# A minibinder against a Flavobacteriales outer membrane β-barrel protein

The target is an outer membrane protein beta-barrel domain-containing protein from Flavobacteriales.

Target sequence: MKTKYIFALIMMTFLSGISQAQLTVHKMVHVGYVYQNQSFAELGGRLLFLNNDDVIYRLGVAGMMGNANGKFAVMPKVQGDILLNFQRNVDLYHSFYFLAGAEATTKYIAPKAGVTLFGLLDLTGGYAFPIDNEGINGKKLKGLNINFTLNLPIVLIHDLLN

Starting binder: PPPPHIEEMYKIVLAIGLAFLIKPFEPIAKAADDDDDDDEEDKEAKKIIKKVIKFLEKLLKKLL

The two are predicted to dock like this:
Amino acid sequence: MKTKYIFALIMMTFLSGISQAQLTVHKMVHVGYVYQNQSFAELGGRLLFLNNDDVIYRLGVAGMMGNANGKFAVMPKVQGDILLNFQRNVDLYHSFYFLAGAEATTKYIAPKAGVTLFGLLDLTGGYAFPIDNEGINGKKLKGLNINFTLNLPIVLIHDLLN
Amino acid sequence: PPPPHIEEMYKIVLAIGLAFLIKPFEPIAKAADDDDDDDEEDKEAKKIIKKVIKFLEKLLKKLL
């Protein structure tokens, strides 16, 4: 069974469920740097769901790209997380959220936690558990997972380029 | 919409994020260029990362 078709099916199912929800939805693209035994670049999109004042849910899909064992490689990623706001109401906007979630690729599953600045810059750490013994280009992906991600609201991109 | 001083802080945070991401993306793009005769999937990914770098640089210039 081809991983690409399974990934596409999962994406279509999530999109169908989201379109039926009565939630406020924000759309973002993201670019990121992922350290997982080596350096990867990440590009994707996220949907943010506001269910109440203190918790924001995020779902995302991305591609991870990097050079493993001297060969360029690509793998798909799905991720889900929760942004937690414990800041009490003062005149200051929420500049800091706690982040908890997980990411999964065809090669590993990694729970992760971290922080985000304004919901724009994420810094997360986690631990990857391999689900594929082959790894990527013969390199097993396990252990420390670090993400540094820039989230770009689509509305902001439109305003900046026009 | 946030107040004007918060909007300026958002722009600064975006500029910092863009600048920090461009640096590690460049070696990955160079490694992609150094590979010979890759699969069709890898060729598409190499084109995308180069376009992403140009896009990030364009956004950074708009913020400055």

All structures here are computed rather than measured, as is every verdict on whether a swap strengthens, weakens or preserves binding.

## Along the binder's two helices

The first candidate, E41D, shortens a glutamate in the binder's second helix that has no lasting contact with the target. The score is essentially unchanged. Asp41 finds no partner either, and the starting design remains the incumbent.

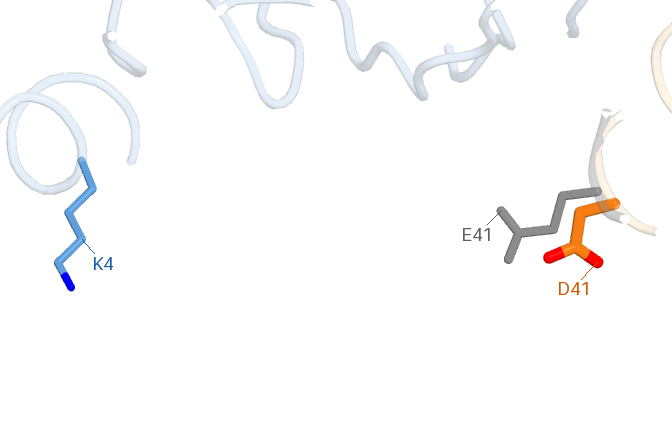
E41D near the target's Lys4, with the old side chain gray, the new one orange and target residues blue. Only one of the repeated predictions is pictured each time, with dashes for its possible hydrogen bonds; the description keeps to bonds found in a majority of the models.

L14G removes a first-helix side chain that rests on the target's Leu120 and Leu156. The swap is computed to be unfavorable and is dropped. The binder can no longer be placed with confidence, probably because glycine both empties a hydrophobic contact and loosens the helix.

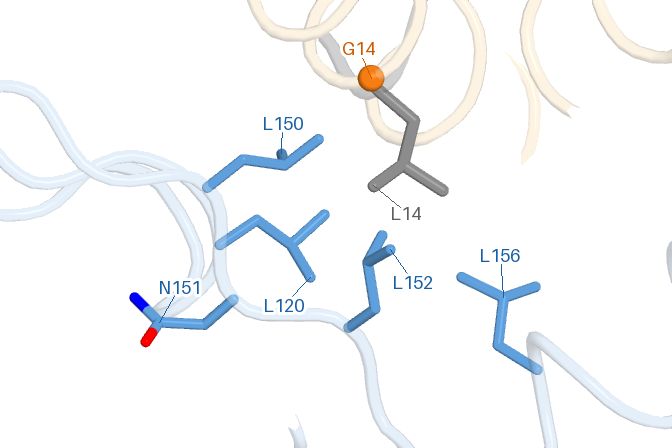
L14G with the target's Leu120, Leu150, Leu152 and Leu156.

V52D replaces a second-helix valine lying against the target's Leu43. This candidate is inferior by the score and is set aside. No reliable binding mode emerges; burying a carboxylate beside leucine is presumably too costly.

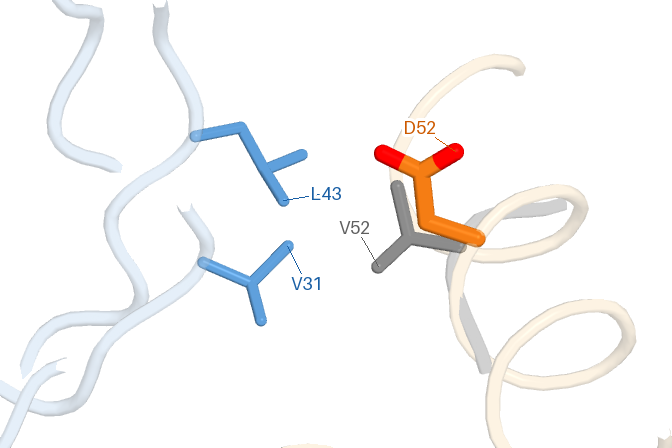
V52D with the target's Val31 and Leu43.

L14I returns to the binder leucine that meets target Leu120 and Leu156. It is superior by the score and becomes the incumbent. Ile14 keeps both partners and adds the target's Leu150 and Leu152, suggesting that its branched shape fits this leucine cluster more fully. The backbone of binder Pro1 also gains a hydrogen bond to target Tyr93.

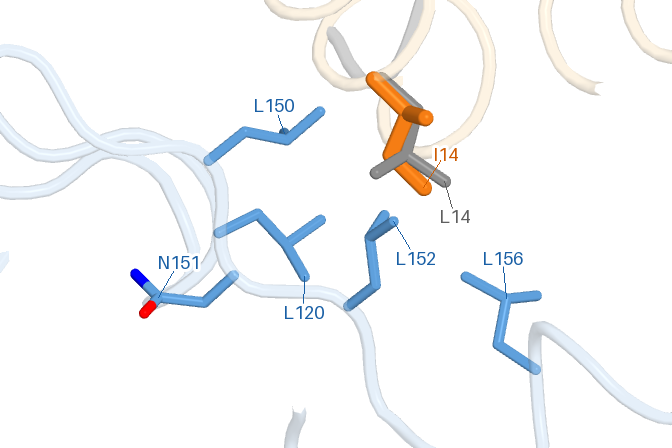
L14I among the target's Leu120, Leu150, Leu152 and Leu156.

A31L enlarges an alanine late in the first helix that touches the target's Asn67. The score hardly moves, so alanine stays. Leu31 also reaches target Lys71 and Phe72, but extra contact at this partly polar edge apparently buys little.

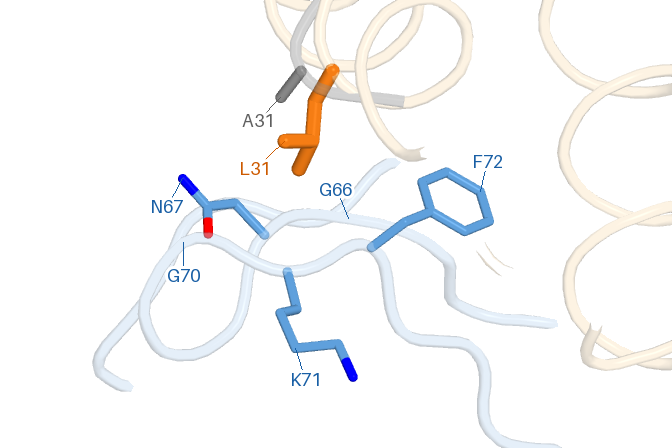
A31L beside the target's Asn67, Lys71 and Phe72.

K62E reverses a charge near the binder's C-terminus, where the lysine only grazes target Leu160 and Leu161. The candidate ties with the incumbent and is not kept. Glu62 is just as peripheral, which may be why the charge matters so little.

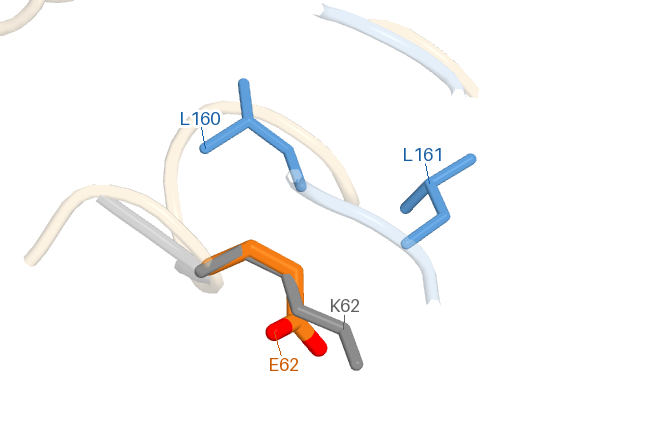
K62E near the target's Leu160 and Leu161.

V13D puts an acid in the first helix, where valine sits against the target's Phe118 and Leu121. It is computed to be unfavorable, and valine is retained. The predicted complex becomes uncertain, as one might expect when a charge loses its water and receives only nonpolar neighbors.

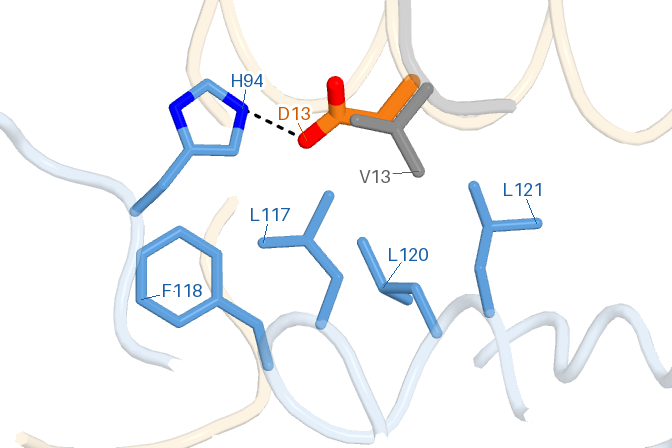
V13D with the target's Leu117, Phe118, Leu120 and Leu121.

## The target's Phe72 patch and neighboring strands

A45M lengthens a second-helix alanine nestled against target Met65 and Phe72. By the score it is inferior, so it is discarded. With no dependable pose to inspect, I can only infer that methionine needs more room than the site offers.

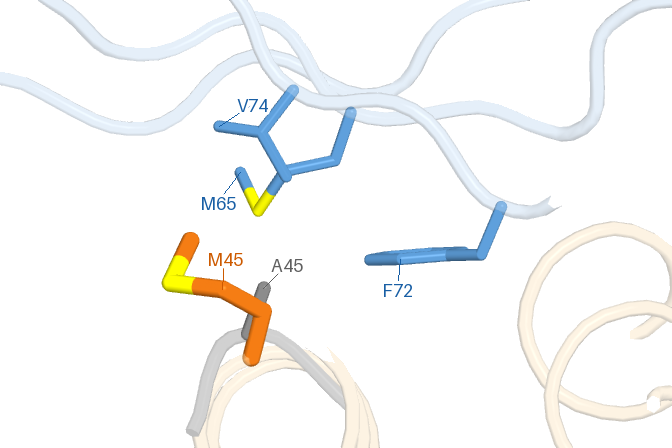
A45M with the target's Met65, Phe72 and Val74.

One helical turn earlier, D42L replaces an aspartate that leans on the target's Phe72. The swap is computed to be favorable and joins Ile14 in the incumbent. Leu42 extends across target Phe72, Ala73 and Val74, likely giving this nonpolar strand surface better cover than a carboxylate could.

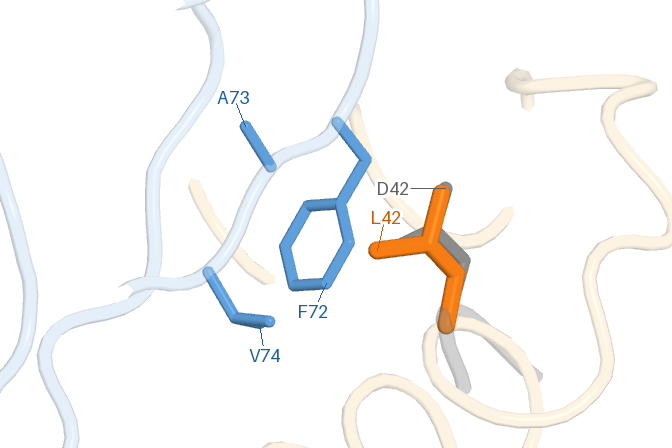
D42L against the target's Phe72, Ala73 and Val74.

P1N/I6M/L42D alters three binder residues: Pro1, whose backbone hydrogen-bonds to target Tyr93; Ile6, which rests on that ring; and the newly placed Leu42 over target Phe72, Ala73 and Val74. The combination is inferior by the score, and the incumbent stands. Asn1 preserves the hydrogen bond and Met6 adds target Phe118, but Asp42 retreats to Phe72 alone. The reversion is the natural suspect, given the previous candidate, though the other swaps may contribute.

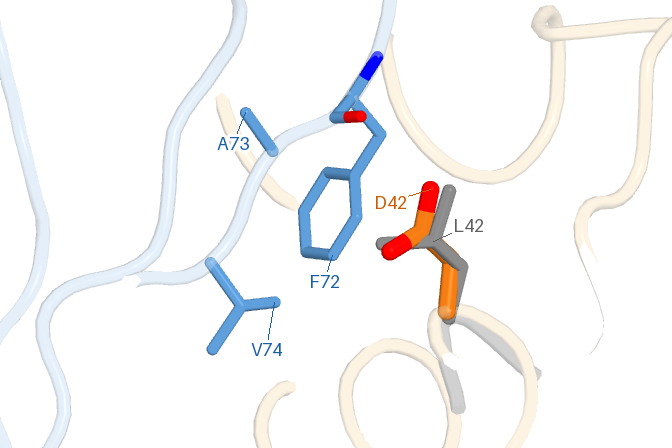
L42D with the target's Phe72, Ala73 and Val74.

L21V trims a first-helix leucine spanning the target's Val31, Gly32, Tyr33 and Phe148. This swap is computed to be unfavorable and goes no further. Val21 holds only Val31 and Phe148, and binder residues 14, 28 and 45 also shed contacts. Leucine's reach seems necessary to fill the space over the target's glycine.

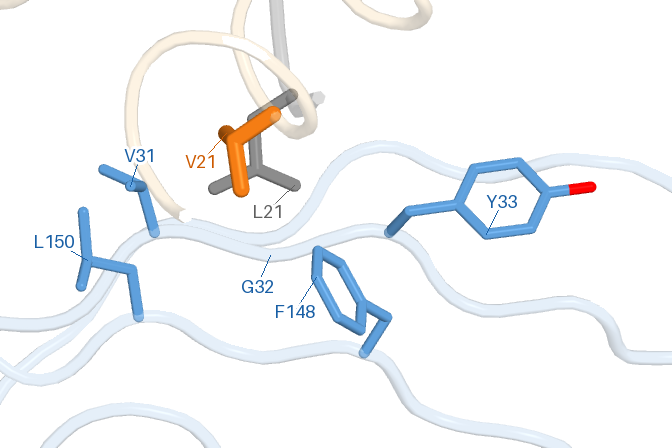
L21V with the target's Val31, Gly32, Tyr33, Phe148 and Leu150.

A31E introduces an acid where the binder's alanine touches target Asn67. It is computed to be neutral and is not adopted. Glu31 hydrogen-bonds to Asn67, as does the backbone of binder Ile28, but such bonds may merely replace those made with water.

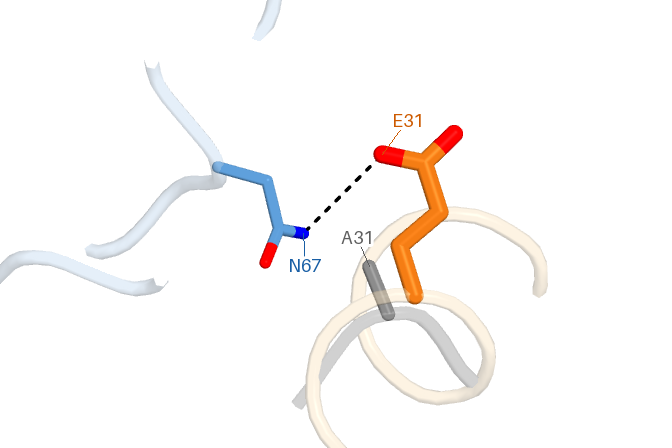
A31E beside the target's Asn67.

A45L tries another side chain at the binder alanine facing target Met65 and Phe72. The candidate is far inferior by the score, and Ala45 remains. Leu45 trades Met65 for target Val74, while binder Asp35 loses its hydrogen bond to the Phe72 backbone and binder Leu42 loses target Ala73. Together with the methionine result, this suggests that bulk here wedges the surfaces apart.

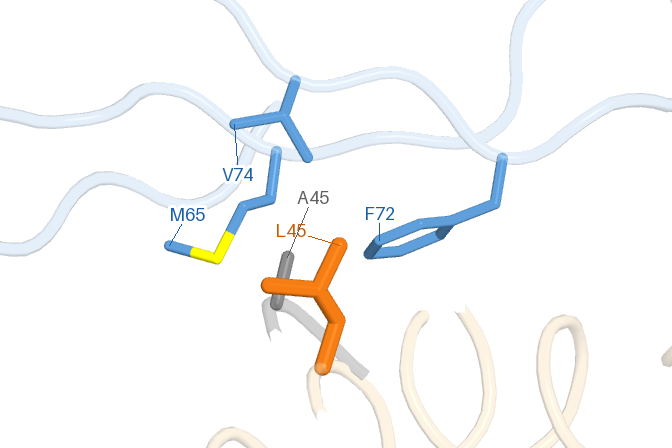
A45L with the target's Met65, Phe72 and Val74.

## Around the target's Tyr93 and Phe118, and beyond

Y10M/P24A/V52T changes binder Tyr10, which lies on target Phe118 and Leu120; Pro24, against target Tyr33; and Val52, against target Leu43. The trio is far superior by the score and becomes the incumbent. Met10 and Ala24 keep their predecessors' partners, while Thr52 only brushes target Val31 and Leu43. Elsewhere, binder Val13, Leu21 and Phe25 pick up target Leu117, Leu150 and Val31, respectively, although Ile14 and Leu63 each lose a contact. Removing a mid-helix proline could let the first helix settle better, but the contacts do not explain so large a gain, and no swap can be credited alone.

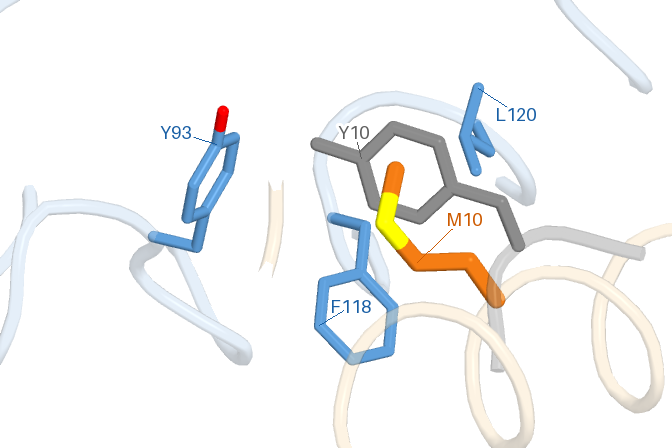
Y10M with the target's Tyr93, Phe118 and Leu120.

I6M, now on its own, replaces the binder isoleucine resting on target Tyr93. The result is level with the incumbent, which keeps isoleucine. Met6 again adds target Phe118, to no evident benefit. That makes it a less likely cause of the setback with P1N/I6M/L42D.

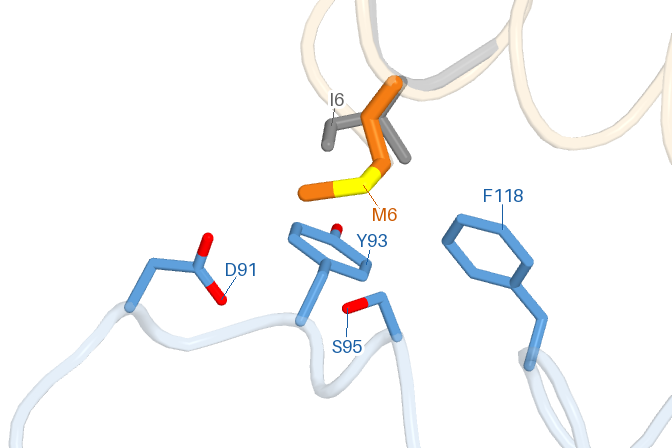
I6M with the target's Asp91, Tyr93, Ser95 and Phe118.

E7V/M10Y/A31E changes binder Glu7, which has no stable partner; Met10, on target Phe118 and Leu120; and Ala31, beside target Asn67. The score is much the same, and none of these is carried forward. Val7 stays unengaged, while Tyr10 and Glu31 meet the same partners as before. Unless the swaps offset one another, methionine at position 10 was probably not the main source of the large gain.

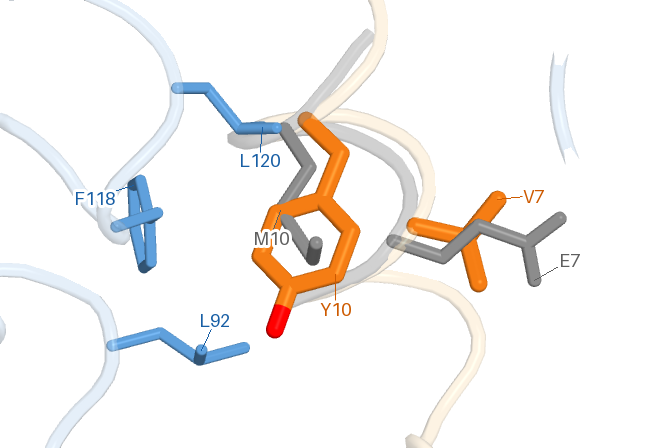
M10Y and E7V with the target's Leu92, Phe118 and Leu120.

## The whole interface

The best design carries Y10M/L14I/P24A/D42L/V52T. It is far superior to the start by the score, and its interface is predicted with confidence.

Final binder: PPPPHIEEMMKIVIAIGLAFLIKAFEPIAKAADDDDDDDEELKEAKKIIKKTIKFLEKLLKKLL

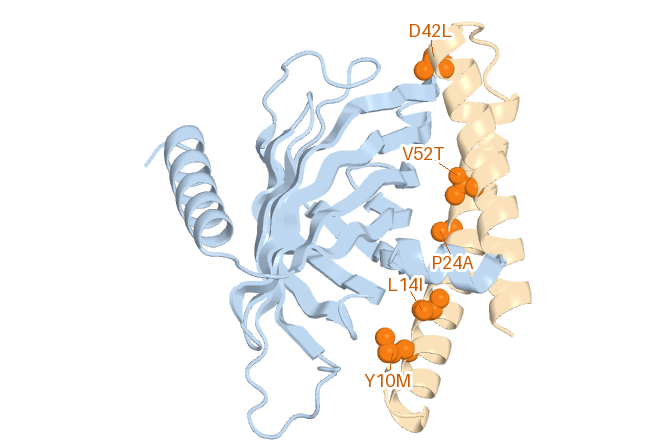
The final complex, with the target pale blue, the binder pale orange and side chains that differ from the start as orange spheres.

The predictions favor a closely fitted hydrophobic face. On the binder's first helix, that means nonpolar Val13 against target Phe118 and Leu121, isoleucine at 14 among the target's leucines, and full-length Leu21 across target Val31, Gly32, Tyr33 and Phe148. Position 10 appears to accept methionine or tyrosine. On the second helix, they favor leucine at 42 over target Phe72, Ala73 and Val74, with small Ala45 alongside, leaving binder Asp35 within hydrogen-bonding reach of the Phe72 backbone. Ala24 and the uncharged Thr52 are supported only as part of their group.

The swaps computed to be unfavorable warn against aspartate at binder positions 13, 42 and 52, glycine at 14, a shorter side chain at 21 and bulk at 45. Those tried at 6, 31, 41 and 62 make little predicted difference, even when they add contacts.